The target, a pyridoxamine 5'-phosphate oxidase family protein: MLFHVRRRDREVTDTEELRWVLRSTKYVTVALCMDDTPYLVSLSHGFDEEHNCLYFHCAPEGKKLVYAKANGRVWGQAILDYGVTDECDYAYTSVHFQGTLSIIDDLAEKQHGMEVMVHQLSTKPEAKLAKIKPEKLAMTTMLRIDITCMTGKRHLNPKAIDRPEKS

The starting design, an 85-residue minibinder: NEYISEETLERFLALVRKEVGADEEDIEQLRETAETAQNPFELRMNLVGLGSLFFLLGELSEEAQRKIRAIMAEMIEEMRRQQQQ

Computed backbone of the complex, before any changes:
């Protein structure tokens, strides 16, 4: 289903910029739905660019898992927030994505997902990965979102325009 | 960062150093990540994202995990209160 971007002058059409936002953010907000009831959760992610998917880990129980088991179809958003400018405009770049959320059971896939997450969040990923014990990883609840569609939006502060004084 | 209590941040970092065995580079990364937060929600997400990787790396007792989470919550709430002034 195609949706219209309301402010087309702010549309991000460059796929590399959309991927850069996912690579550069520390968390995404995911929208889940069960029986027409929506639920939002923010999760620290890792972006697997090669497979176009997101990895997460979370507590072994909770509302997000109940929703995820009932319905894997999700939306999500990542935002790079540059703050409010002197002109009181918001400067940002955002990505909205759709995908299919699944709970990971396979230990080899959990290992890969953890590698993706550690590479995104850490300056020394290999040293940290070498310390992860397989039995602890096996007990970790992990999620994956396979991204099927992305759109982006950007607002940069326009340069102020001096107006001549009226005489 | 004027909204983050330096005392509480140092208590958090000291506890992480003790319980996780994090080296000084990891500690400085946590400090920088916490200090870049502009609001309590961002602080929570910054600390949870990077901090939770440290929990997975170490054999932390449940009590150590609870203590670390409690200090994180304290720091976030202090930021919330100071931003409301």
């Amino acid at each position: 289903m195609l949706f219209h971007v309301r402010r087309r002058d702010r549309e991000v059409t460059d796929t590399e910029e959309l991927r850069w936002v996912l690579r550069s953010t520390k968390y995404v907000t995911v929208a889940l739905c069960m029986d027409d009831t929506p639920y939002l959760v923010s999760l620290s992610h890792g972006f697997d660019e090669e497979h176009n998917c997101l990895y997460f880990h979370c507590a072994p129980e909770g509302k997000k898992l109940v929703y995820a088991k009932a319905n894997g179809r999700v939306w999500g958003q990542a935002i790079l927030d540059y703050g409010v400018t002197d002109e009181c405009d918001y400067a940002y770049t955002s990505v909205h994505f759709q995908g299919t959320l699944s709970i990971i059971d396979d230990l080899a896939e959990k290992q890969h997902g953890m590698e993706v997450m550690v590479h995104q969040l850490s300056t020394k990923p290999e040293a940290k990965l070498a310390k992860i014990k397989p039995e602890k990883l096996a007990m970790t609840t992990m999620l994956r979102i396979d991204i099927t569609c992305m759109t982006g939006k950007r607002h940069l502060n326009p340069k102020a325009i001096d107006r001549p004084e009226k005489s | 960062n004027e909204y983050i209590s330096e005392e509480t941040l140092e208590r958090f970092l000291a506890l992480v150093r003790k319980e996780v065995g994090a080296d000084e580079e990891d500690i400085e990364q946590l400090r920088e990540t916490a200090e870049t937060a502009q609001n309590p929600f961002e602080l929570r997400m910054n600390l949870v994202g990077l901090g939770s990787l440290f929990f997975l790396l170490g054999e932390l007792s449940e009590e150590a995990q609870r203590k670390i989470r409690a200090i994180m919550a304290e720091m976030i709430e202090e930021m919330r209160r100071q931003q409301q002034q």

The site combined a largely hydrophobic patch with a lysine-rich edge. From the binder's third helix, Leu50, Leu53 and Leu56 covered the target's Met114, Val118, Leu121 and His57, while Phe41 and Met45 lay against target Tyr27. From the second helix, Glu25 and Asp26 formed salt bridges with target Lys124 and Lys128.

All structures and effects on binding were computed, not measured. Each design was made from and compared with the baseline, the best design up to that point.

## Design 1: F41Q

Predicted affinity rose with F41Q, which entered the baseline. The binder's Phe41 had rested against target Tyr27, whereas glutamine hydrogen-bonded to target Ser42. Nearby, binder Gln38 and Asn39 gained contacts with target Asp81, although binder Phe54 lost its packing against target Lys128. An amide can both donate and accept hydrogen bonds, which may have suited this partly polar surface.

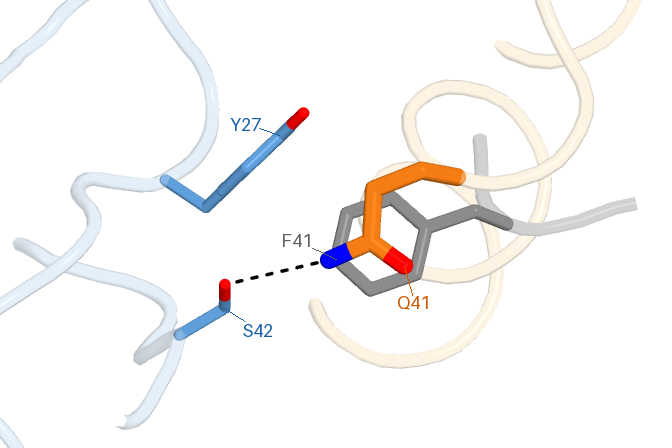
F41Q beside target Tyr27 and Ser42, with the old side chain gray, the new one orange and target residues blue. Each close-up shows one of several predicted models, with close polar atoms joined by dashes; some don't hold up in repeat predictions, and the text doesn't count them.

## Design 2: M45V and N46S

The pair M45V and N46S came out behind in the prediction. In the baseline, Met45 had reached target Tyr27, Ser42 and Leu43, and Asn46 had touched target Lys26. The variant could not be placed reliably. Shorter side chains may have fallen short of those partners, but neither mutation could be blamed alone.

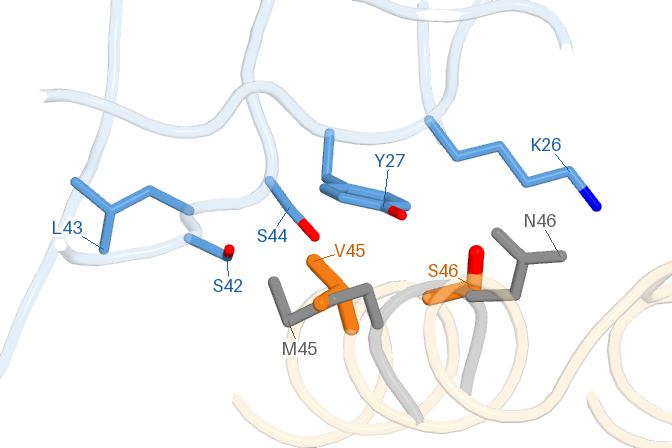
M45V and N46S near target Lys26, Tyr27, Ser42 and Leu43.

## Design 3: Q38E and L53D

With Q38E and L53D, predicted affinity fell sharply, and no dependable pose emerged. Binder Leu53 had sat against target Val118 and Leu121, where burying a carboxylate would cost hydration without supplying a countercharge. That was a likely cause, though Glu38 in the binder's loop might also have been repelled by target Asp81, which Gln38 had touched.

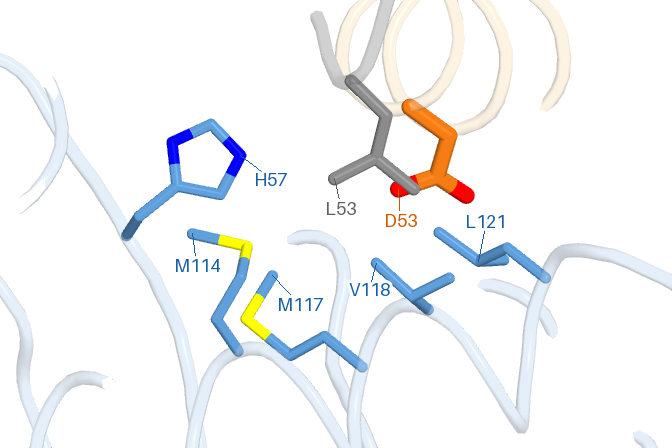
L53D laid onto the baseline pose, near target Met114, Val118 and Leu121.

## Design 4: N46Y

The N46Y design was expected to be a weaker binder than the baseline. Asn46, on the binder's third helix, had lain against target Lys26. A tyrosine ring may have been too bulky for that spot, although the variant's uncertain placement left its contacts unknown.

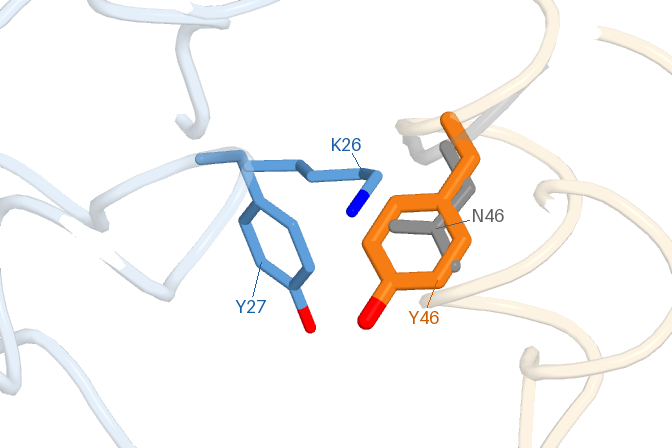
N46Y beside target Lys26 and Tyr27.

## Design 5: N46W

N46W came out far behind in the prediction. Again, replacing the asparagine next to target Lys26 left no trustworthy pose. A heavier loss with tryptophan than with tyrosine suggested limited room. Smaller was not demonstrably better, however, since serine had also been part of a losing design.

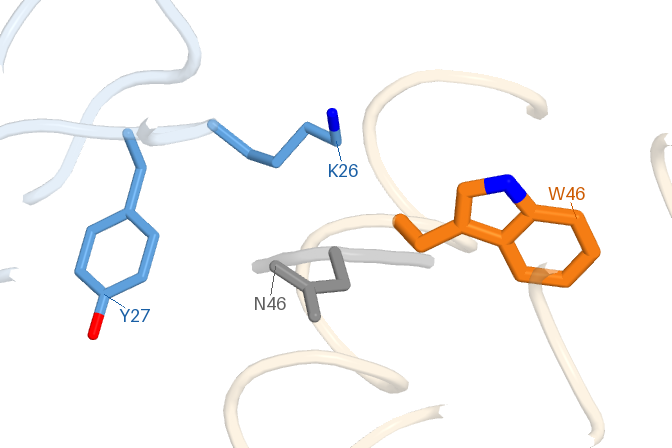
N46W beside target Lys26 and Tyr27.

## Design 6: Q29A and Q38V

Q29A and Q38V left predicted affinity about level, and neither was kept. Alanine gave up binder Gln29's hydrogen bond to the backbone of target Leu121 and its contact with Ser122. Binder Val38 still touched target Asp81 but no longer Tyr82, and binder Glu42 ceased to sit close to the like-charged Asp81. Relief of that repulsion may have offset the lost contacts.

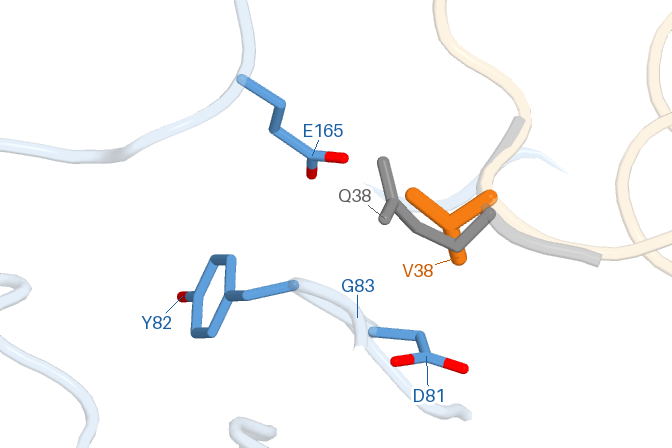
Q38V near target Asp81 and Tyr82.

## Design 7: M45Q and L57K

Together, M45Q and L57K came out ahead in the prediction and joined F41Q in the baseline. Binder Gln45 kept methionine's contact with target Tyr27, left Ser42 and Leu43, and hydrogen-bonded to the backbone of target Lys26. Binder residue 57 moved from target Lys128 and Lys131 to Met139 and Thr140.

The whole binder also shifted. Its Asp23, Glu25 and Asp26 gained salt bridges with target Lys131, while its Glu25 let go of target Lys124. The benefit may have come from this rearrangement and could not be assigned to either mutation.

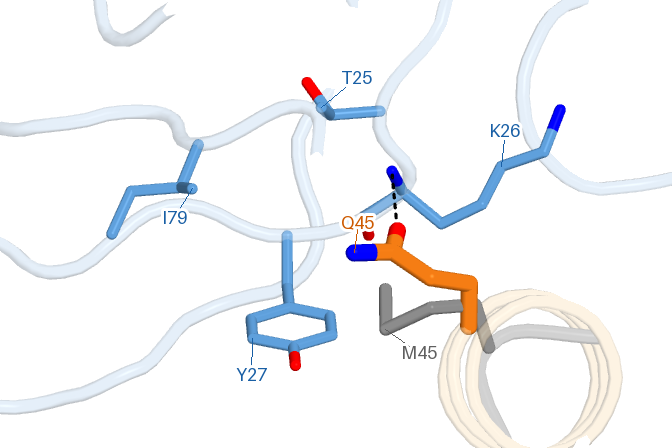
M45Q near target Thr25, Lys26 and Tyr27, with the old binder laid onto the new pose.

## Design 8: D23R and G49W

Predicted affinity dropped steeply with D23R and G49W, and the binding arrangement was unresolved. Arginine reversed the charge of a binder loop residue that had paired with target Lys131. Tryptophan added a large ring where binder Gly49 had only grazed target Lys26, Ser44 and Leu121. Repulsion, crowding or both could have been responsible.

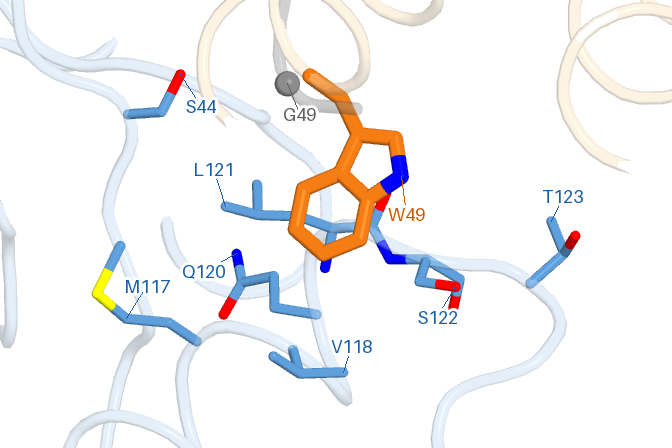
G49W laid onto the baseline pose, near target Ser44, Val118 and Leu121.

## Design 9: G49E and F54D

G49E with F54D was expected to give a much weaker binder. Both original residues had made only glancing contact, binder Phe54 with target Lys128, so lost contacts explained little, and the variant had no reliable pose. Glutamate may have needed room that glycine did not, or replacing phenylalanine with a charge may have unsettled the binder's own fold.

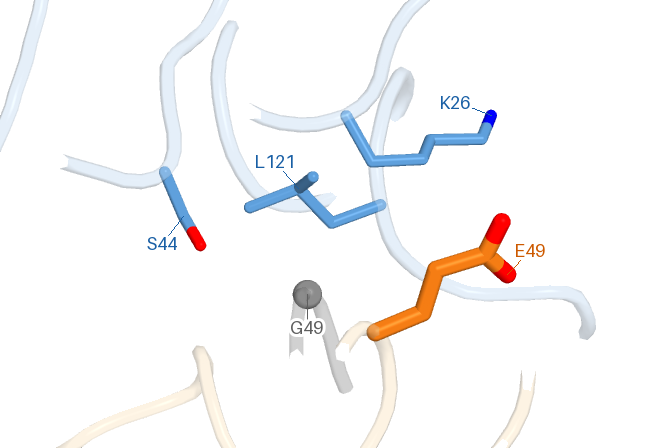
G49E near target Lys26, Ser44 and Leu121.

## Design 10: Q29E

Q29E brought a large rise in predicted affinity and was carried forward. On the binder's second helix, Glu29 preserved glutamine's hydrogen bonds to target Ser122 and Thr123. It added bonds to the backbone of target Thr123 and Lys124, plus a salt bridge with Lys128. A carboxylate of nearly the same shape as the amide apparently suited this loop and its lysines, outweighing binder Lys57's lost contacts with target Met139 and Thr140.

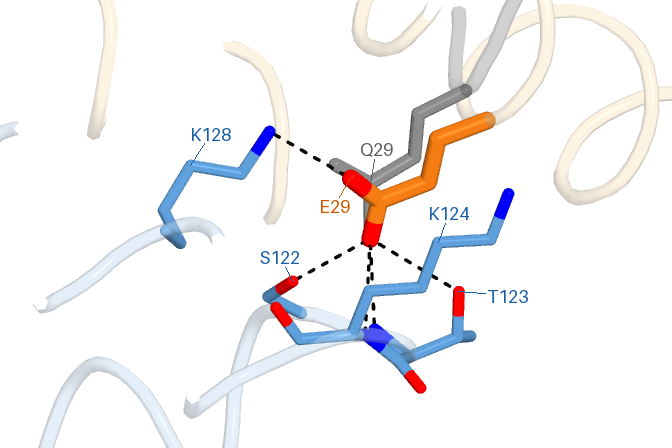
Q29E among target Ser122, Thr123, Lys124 and Lys128.

## Design 11: D23E and D26H

Combining D23E with D26H lowered predicted affinity. Binder Glu23 maintained the salt bridge to target Lys131. Binder Asp26, however, had bridged both target Lys128 and Lys131, whereas histidine only touched and hydrogen-bonded to Lys128. Losing that negative charge seemed the likelier cause, though the mutations were not tested separately.

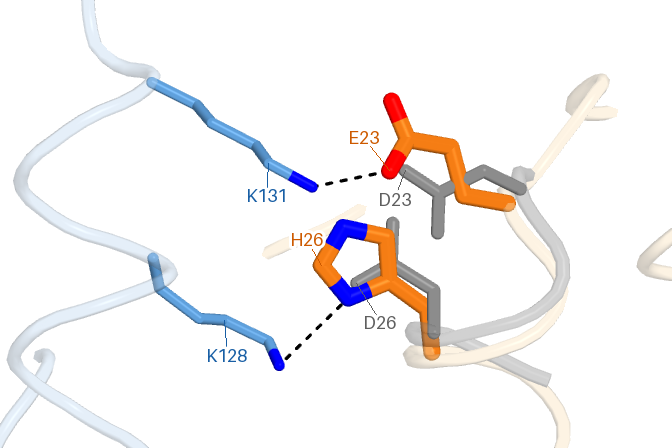
D23E and D26H beside target Lys128 and Lys131.

## Design 12: Q41F and Q45M

Q41F and Q45M, which restored two starting residues, came out behind in the prediction. Binder Gln41 had touched target Asp81, and binder Gln45 had bonded to the backbone of target Lys26. Both replacements settled against target Tyr27 and Ser42 as the pose shifted. Binder Glu25 switched from target Lys131 back to Lys124, and binder Arg44 and Val48 left target Tyr27. This agreed with the earlier preference for Gln41 but did not isolate position 45.

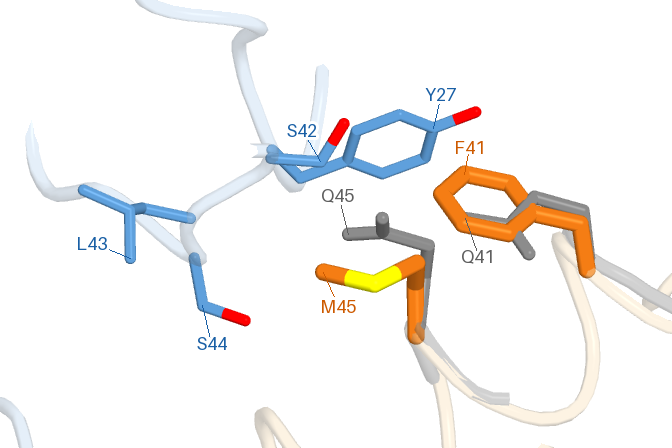
Q41F and Q45M near target Tyr27, Ser42 and Leu43, with the old binder laid onto the new pose.

## Design 13: D26H and F55L

For D26H with F55L, predicted affinity fell a long way. No credible pose was found, but histidine again removed the charge that had paired with target Lys128 and Lys131. Binder Phe55 had merely brushed target His57, so its contacts did not explain why this loss exceeded that of design 11.

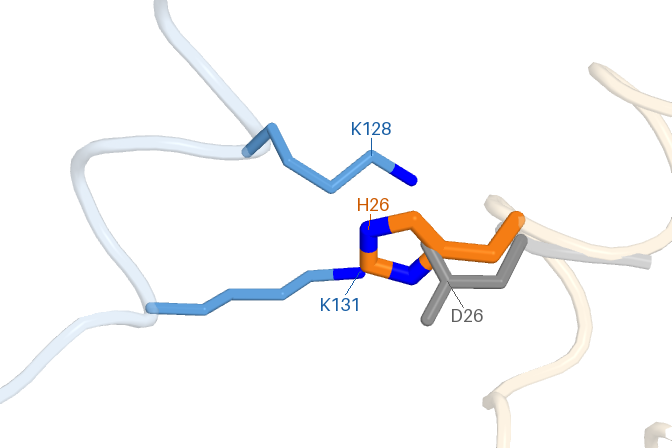
D26H laid onto the baseline pose, beside target Lys128 and Lys131.

## Design 14: Q45M and K57I

The design carrying Q45M and K57I was expected to be a stronger binder and became the baseline. Binder Met45 lost glutamine's backbone hydrogen bond but stayed against target Thr25, Lys26 and Tyr27 and also reached Leu80. Binder position 57 made little contact either way, skimming target Lys136 before and Lys128 afterward.

Target Lys136 lost contact with binder Leu56 but gained a salt bridge with binder Glu59 and a hydrogen bond to the backbone of binder Phe55. Removing a positive charge near the target's lysines may have helped, as may methionine's packing.

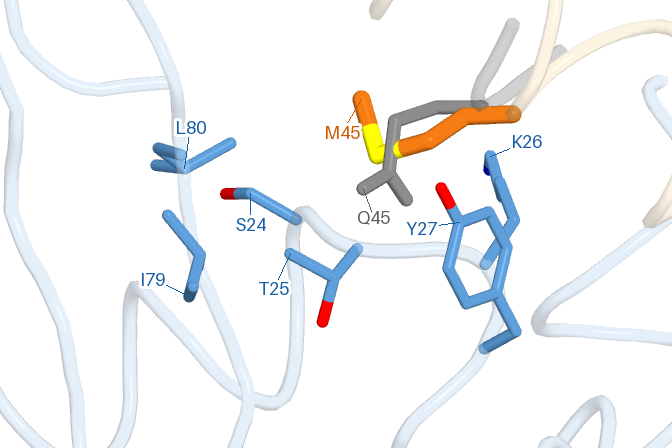
Q45M near target Thr25, Lys26, Tyr27 and Leu80.

## Design 15: L50H

L50H fell far behind in the prediction and was not kept. Binder Leu50 had lain against target Ser122, beside the hydrophobic patch. Histidine's rigid, polar ring probably fitted that space poorly, though the variant's pose was too uncertain to show how.

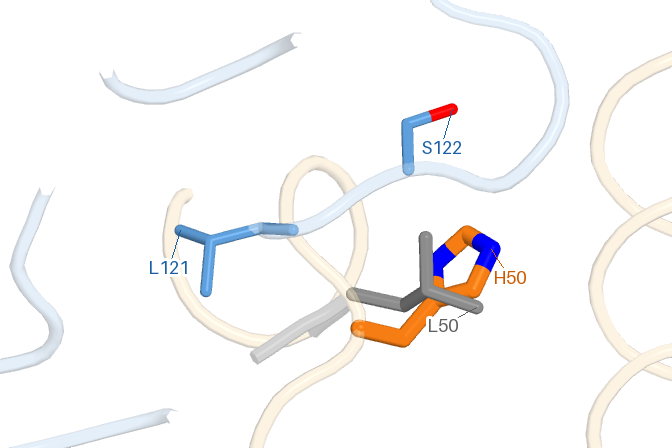
L50H beside target Leu121 and Ser122.

## The overall comparison

Design 14 was the best, far ahead of the start in the prediction. Its net mutations were Q29E, F41Q and L57I, with position 45 back at methionine.

Its sequence: NEYISEETLERFLALVRKEVGADEEDIEELRETAETAQNPQELRMNLVGLGSLFFLIGELSEEAQRKIRAIMAEMIEEMRRQQQQ

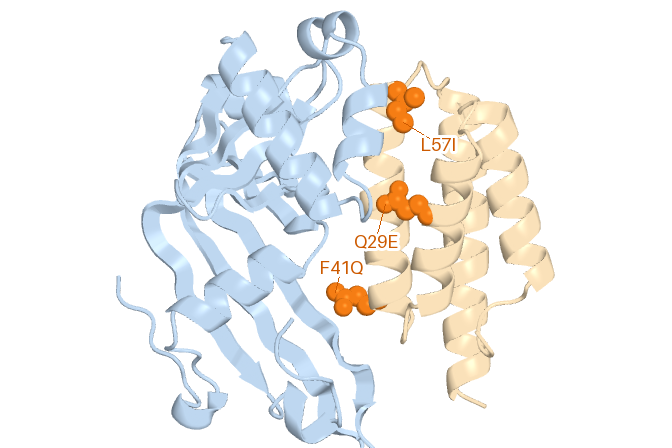
The final complex, with the target pale blue, the binder pale orange and side chains that differ from the start as orange spheres.

## What the target favored

The predictions favored an acidic cluster at binder positions 23, 25, 26 and 29, facing target Lys128 and Lys131. The clearest single gains came from Glu29, which combined a salt bridge with hydrogen bonds to the neighboring target loop, and Gln41, which ultimately bonded to the backbone of target Ile79 and Asp81.

Along the third helix, the favored design kept hydrophobic side chains: Met45 and Val48 against target Tyr27, and Leu50, Leu53 and Leu56 on and around the hydrophobic patch. Preferences at binder positions 45 and 57 were less certain, since neither was mutated alone.

The predictions argued against large aromatic residues at binder position 46 and histidine at 50. On the evidence of paired mutations, they also favored keeping Gly49, Phe54 and Phe55, avoiding an acid at 53, and preserving the negative charges at 23 and 26.